Nanobody mutations against an HTH domain protein

The target is an HTH domain protein from Bacillota, possibly a single domain of it: MERKVLIKCRGKQSRPELAKKLGITPQMLGALERGDRTPSLALAKTIADYFGVTVDEIFFNQKRNDTCLKITESTKEVI

The starting nanobody, numbered sequentially like the target: QVQLQESGGGLVEAGGSLRLSCLGSGLISSIRMMGWFRQAPGKEREFVASISAGGGFTNYADSVKGRFTISRDNAKNTVYLQMSSLKPEDTAVYYCAGRLSLYSFVWGQGTQVTVSS

This is the structural model for those sequences.
């Protein structure tokens, strides 16, 4: 089962670029995105912290969460 | 309700330094990643820097790398932007922002930074 939130959080970054920042291989990142592997608790927390989201949001609540508005991409929003 | 309040803006000579602060108040436990944006007159608001909730990850726009440093003090619910080697091009209103969810951010009112030559 594809992890759409993780894919959207990566956005325009390539798998190699993001994987380097996260300290994992591009192959591992791809497996996580495809749902072929479950991250360790430590890795899940690291990824969630990197994107400023919760572990639940990025790994487990995929049905209703198919987007990831990045702070770097939120220049149009005024609240 | 969550509110952000920027402070520390002002007039500074080129080559100078300034430290901006962003104080969070209200339901601050709902704020995750924090960041700074800026908007010069007649231009779109642009990303400056961001910091993760724990402080372990930072990102910078290319135009400020090596000159600006973002940091946070979670005990004070405050995020800082230390600006050094300021240039007239850095003149802008600087906005603080915090992520509330996958879908939304909270924004401060902004603080003016003016860099004279």
């Amino acid at each position: 089962m594809e992890r759409k939130v993780l894919i959207k959080c990566r956005g325009k970054q390539s798998r190699p670029e993001l994987a380097k920042k996260l300290g994992i291989t591009p192959q591992m990142l791809g497996a996580l995105e495809r749902g072929d592997r479950t991250p360790s608790l430590a890795l899940a927390k690291t990824i969630a912290d990197y994107f400023g989201v919760t572990v639940d949001e990025i790994f487990f609540n995929q049905k209703r969460n198919d987007t990831c508005l990045k702070i770097t991409e939120s220049t149009k929003e005024v609240i | 309700q969550v509110q952000l309040q920027e402070s520390g803006g002002g007039l500074v000579e080129a080559g100078g330094s300034l430290r901006l602060s962003c104080l969070g108040s209200g339901l601050i436990s709902s704020i995750r990643m924090m960041g700074w944006f800026r908007q010069a007159p007649g231009k779109e608001r642009e990303f400056v820097a961001s910091i993760s909730a724990g402080g372990g990850f930072t990102n910078y726009a290319d135009s400020v790398k090596g000159r600006f440093t973002i940091s946070r003090d979670n005990a004070k619910n405050t995020v800082y932007l230390q600006m050094s080697s300021l240039k007239p091009e850095d003149t802008a209103v600087y906005y603080c922002a915090g992520r509330l969810s996958l879908y939304s951010f909270v924004w401060g009112q902004g603080t003016q930074v003016t860099v004279s030559s």

All structures here are models, and the binding outcomes are predicted from them rather than measured.

What does Y103L do to the starting design, our first template? In CDR3, Y103 hydrogen-bonds to target N65 and rests against T67.

Result: The mutation is predicted to be tolerated. Leucine keeps the T67 contact without the hydrogen bond, which suggests that bond contributes little. The template stays.

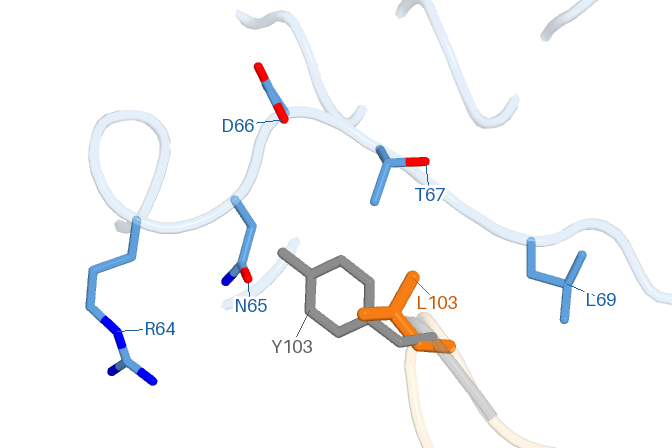
Y103L near target N65 and T67, with the old side chain gray, the new one orange and target residues blue. Throughout, dashed lines are the polar contacts of just the one model drawn; the discussion ignores those that don't recur across predictions.

How does R32G/L102I/F105L fare? R32 in CDR1 touches target G52. In CDR3, L102 lies against target V5, V53, E57, N65 and C68 and shares a backbone hydrogen bond with L69, while F105 covers target L69 and I71.

Result: Predicted affinity is about the same, and the template stays. The nanobody docks differently, however: I102 meets target K21, L22 and T46, G32 grazes Y50, and L105 has no lasting partner. This says little about the original pose.

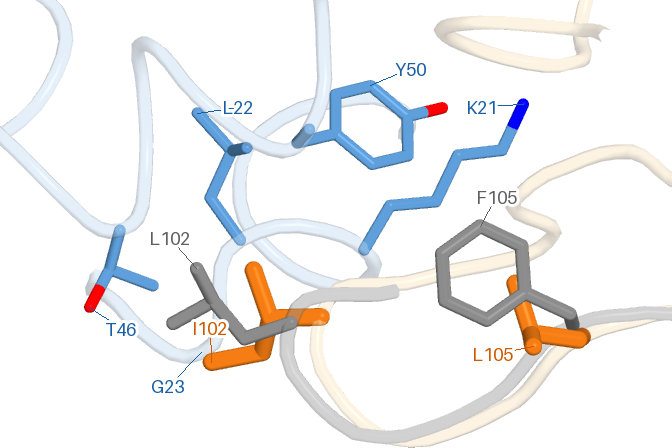
L102I and F105L with target K21, L22 and T46, the template superposed on the mutant.

What about N59V/L102H/Y103I? This changes CDR2's N59, which only brushes target K21 and Y50, along with the two CDR3 contacts just described.

Result: Predicted affinity falls, and the mutant cannot be placed reliably. Polar histidine may suit the target's V5/V53 patch poorly, but no single mutation can be blamed.

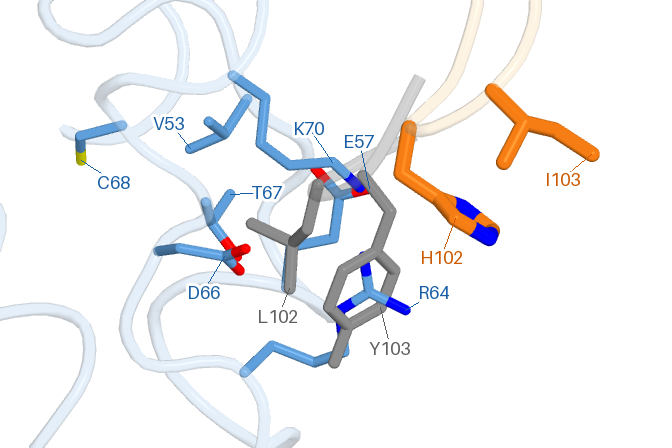
L102H and Y103I near target V53, E57 and T67.

What happens with M33A? This CDR1 methionine sits against target F51, G52 and I71.

Result: The mutation is predicted to be damaging, and the docking becomes uncertain. Alanine is probably too short to fill this nonpolar space.

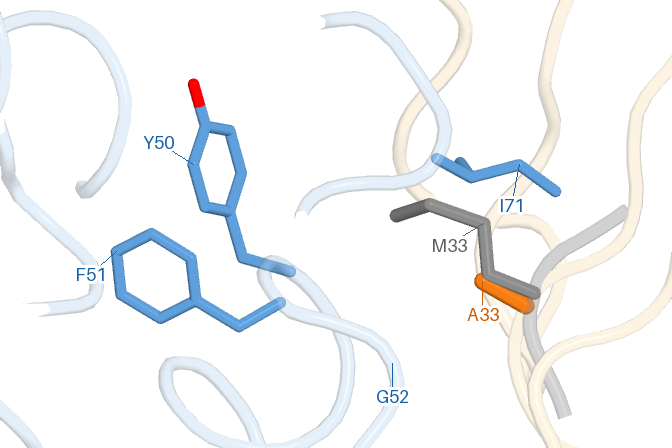
M33A beside target F51, G52 and I71.

Does S30R matter? S30, in CDR1, has no consistent contact with the target.

Result: Predicted affinity holds level. Arginine finds no partner either, so its charge presumably goes unused, and the serine stays.

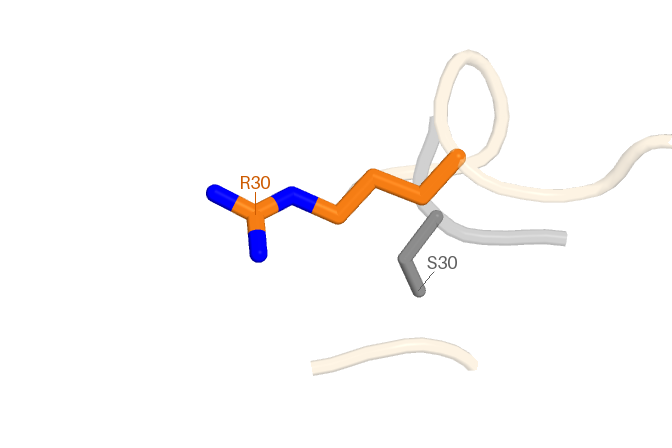
S30R, with no target residue near enough to show.

What follows from F57M/L102M/F105Y? The ring of F57 in CDR2 leans on target T46 and Y50, L102 occupies the V5/V53 patch, and F105 covers target L69 and I71.

Result: Together they are predicted to weaken binding. With three contact residues altered and no dependable model of the complex, the cause is unresolved.

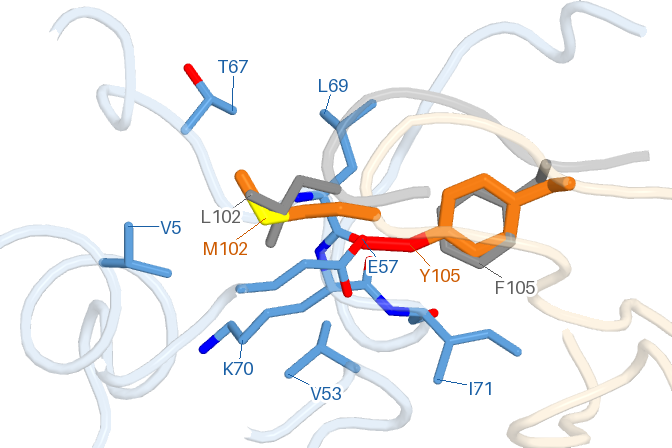
L102M and F105Y near target V5, V53, L69 and I71.

What if F57N alone replaces the ring at target T46 and Y50 with a small amide?

Result: The change is predicted to be tolerated, and the template stays. N57 makes no lasting contact, so the ring appears dispensable.

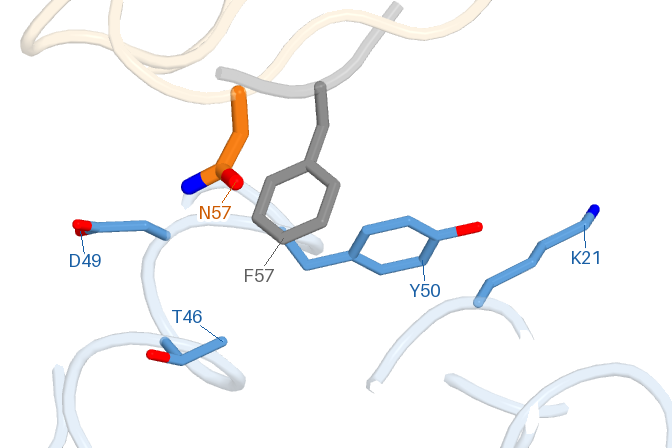
F57N near target T46 and Y50.

And F57T, which puts a short, branched side chain in place of the same ring?

Result: Predicted affinity again changes little, and the template keeps F57. Threonine lets go of the target, while binder A97 gains contact with target I71. Like asparagine, it suggests that this position carries little load.

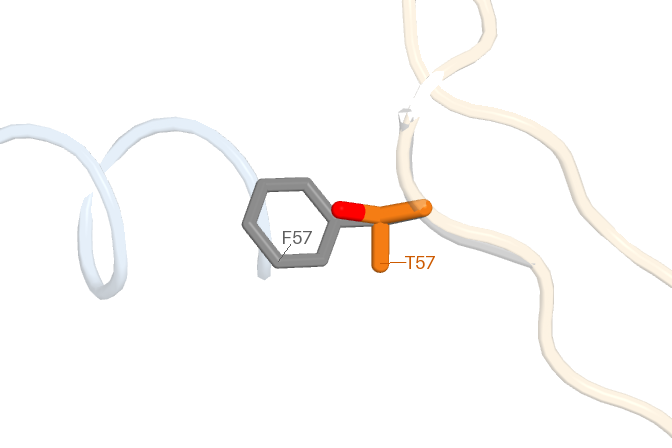
F57T with the template superposed on the mutant and no target residue near enough to show.

What does S104T do? This CDR3 serine just grazes target L69.

Result: Predicted affinity is essentially unchanged, though the mutant's placement is doubtful. No benefit from the added methyl is evident, and the template stays.

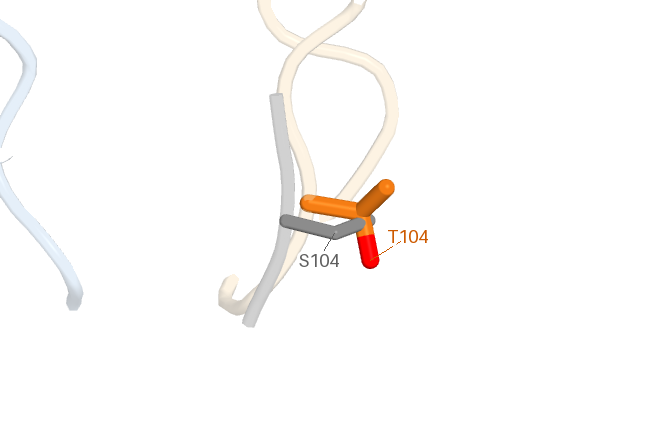
S104T, with no target residue in drawing range.

How does F57I/L102I/S104G compare? It alters the binder's contacts with target T46/Y50 and V5/V53, and strips the side chain next to L69.

Result: Predicted affinity is lower, with no trustworthy pose. A branched residue beside a flexible glycine might reshape CDR3, but the mutations are not separated, and L102I was also part of a tolerated mutant.

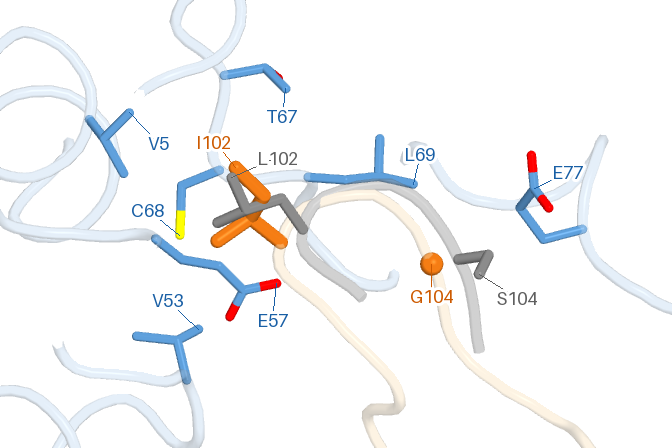
L102I and S104G near target V5, V53 and L69.

What about S104N, a larger polar group at that glancing contact with target L69?

Result: It is predicted to be tolerated, again with an uncertain pose. Neither single mutation here offers a reason to replace the serine.

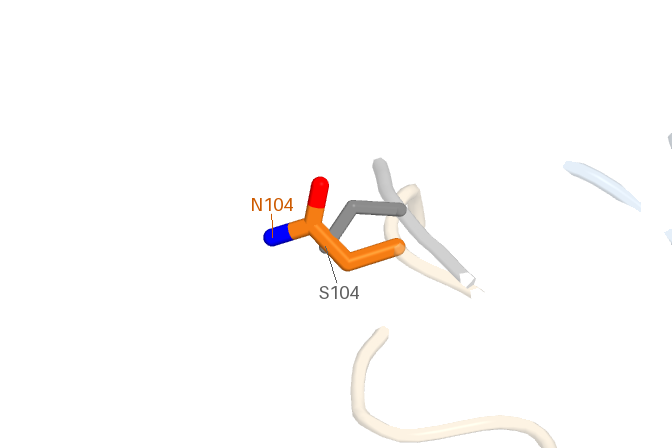
S104N, shown without target residues because none is close enough.

What does A97I/S101Y/F105M do to CDR3? A97 has no regular partner, S101 brushes target E57, and F105 covers target L69 and I71.

Result: Predicted affinity decreases, and the model settles on no clear arrangement. Crowding by the two enlarged residues or loss of the ring could be responsible.

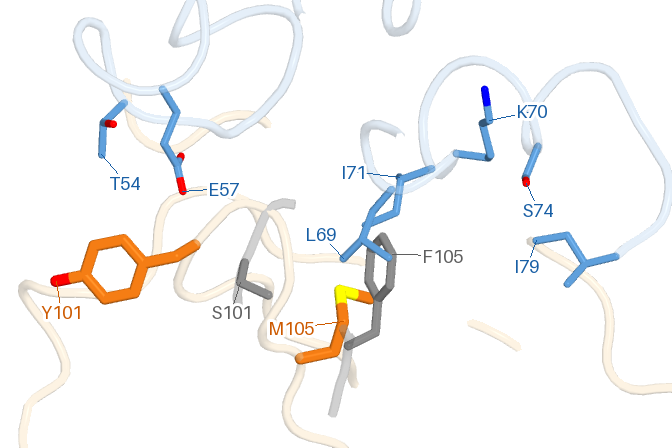
F105M and S101Y near target E57, L69 and I71.

What is the effect of R99H? This CDR3 arginine lies along target G52 and V53 and hydrogen-bonds to the backbone of L69.

Result: Histidine is predicted to weaken binding, and the pose becomes unreliable. Shorter and mostly uncharged, it probably cannot reproduce arginine's reach to the target backbone. The starting design remains the template.

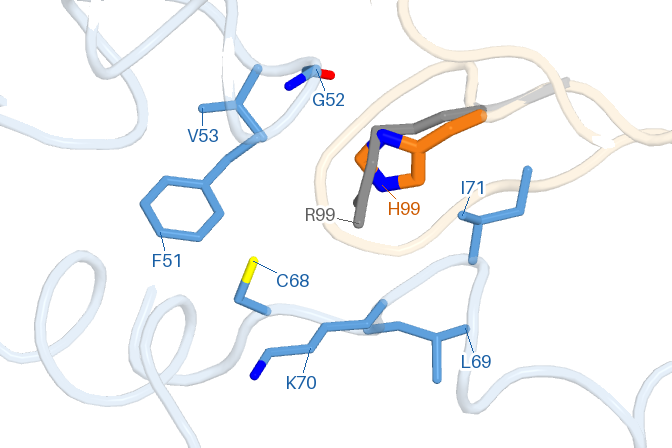
R99H near target G52, V53 and L69, the mutant superposed on the template's pose.

What happens with G54A/G55L/Y103L? Neither CDR2 glycine has a steady hold on the target, while Y103 contacts target N65 and T67.

Result: Predicted affinity rises sharply, and this mutant becomes the template. A54 and L55 both touch target D49 and hydrogen-bond to it through their backbones, and L55 also meets T46. L103 now rests on target L69, binder R32 reaches T54, and L102 trades its backbone bond with L69 for one with E57.

Since Y103L alone was neutral, the CDR2 pair is the likelier source, though neither is tested alone. Replacing glycines may steady the loop so that its backbone amides face the aspartate, while leucine adds nonpolar surface against the target helix.

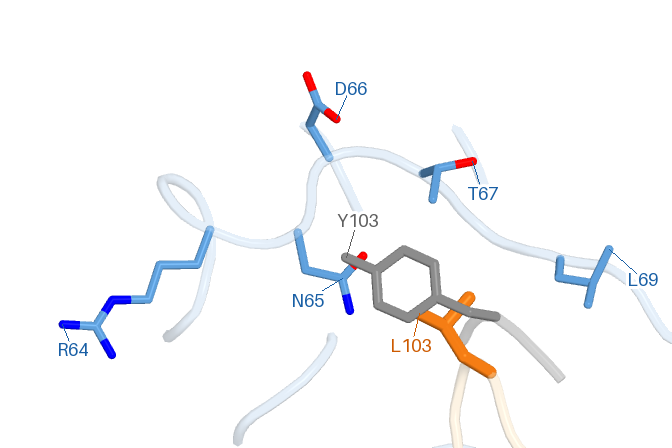
Y103L, one of this mutant's three mutations, near target N65, T67 and L69.

What does G35I do to this template? G35, at the end of CDR1, only skims target I71.

Result: The mutation is predicted to be advantageous and is carried into the template. I35 sits against target I71, probably filling a gap left by glycine with a matching hydrophobic group. Binder N59 also gains a hydrogen bond to target K21, while L102 loses contact with N65 and F105 with L69.

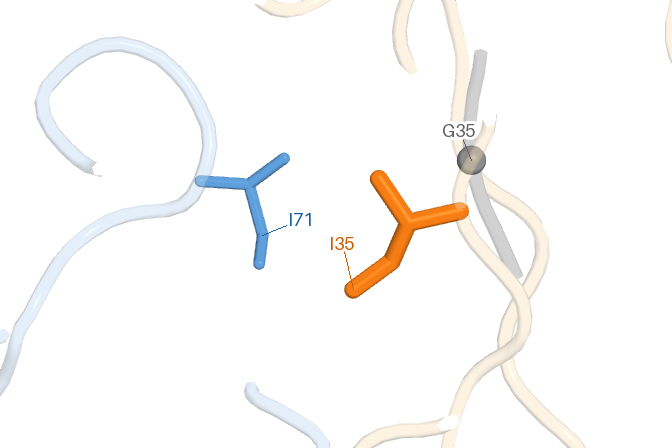
G35I beside target I71.

What about F105N, now that the ring only brushes target I71?

Result: Predicted affinity falls, so F105 stays. N105 grazes target L69, and binder L103 picks up T67. These contacts do not explain the loss; the ring may support CDR3, or an amide may suit these nonpolar surroundings poorly.

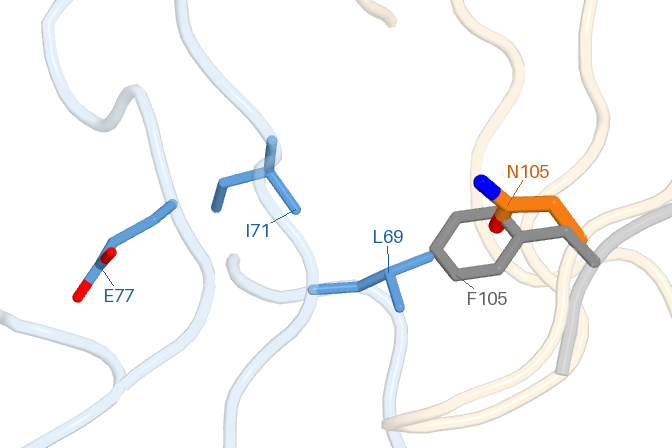
F105N near target L69 and I71.

How does L102M fare by itself? L102 touches target V5, V53, E57 and C68, and its backbone hydrogen-bonds to E57.

Result: Methionine is predicted to be tolerated, and the template keeps leucine. All these contacts persist, probably because the two side chains are similar in size and hydrophobicity.

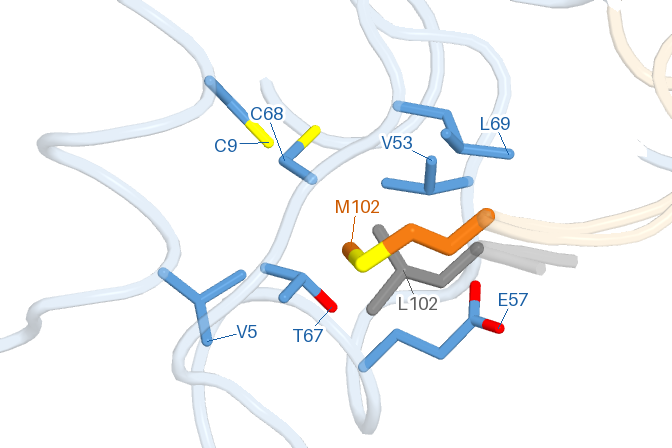
L102M among target V5, V53, E57 and C68.

The best design overall carries G35I/G54A/G55L/Y103L, with a confidently modelled interface and much higher predicted affinity than the start: QVQLQESGGGLVEAGGSLRLSCLGSGLISSIRMMIWFRQAPGKEREFVASISAALGFTNYADSVKGRFTISRDNAKNTVYLQMSSLKPEDTAVYYCAGRLSLLSFVWGQGTQVTVSS

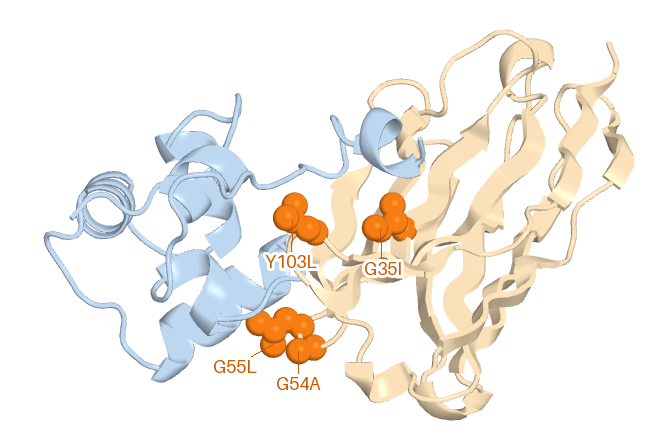
The final complex, with the target pale blue, the binder pale orange and the side chains changed from the start as orange spheres.

What does this target want from a binder? The predictions favor a CDR2 that presents its backbone to target D49. In the final model, binder A53, A54 and L55 hydrogen-bond to it this way, S52 joins in, and L55 covers target T46. They also favor hydrophobic bulk around target I71 and F51, with isoleucine at binder position 35 and methionine at 33, beside the framework's F47.

In CDR3, the predictions favor arginine at 99, which reaches the backbone of target F51 and L69, leucine or methionine at 102 for the V5/V53 patch, and keeping phenylalanine at 105. Binder positions 30, 57 and 103, and less certainly 104, accept the single mutations tried. The changes to avoid are shrinking M33, shortening R99 to histidine and swapping F105 for asparagine. Changing several contact residues at once also tends to lower predicted affinity or shift the pose.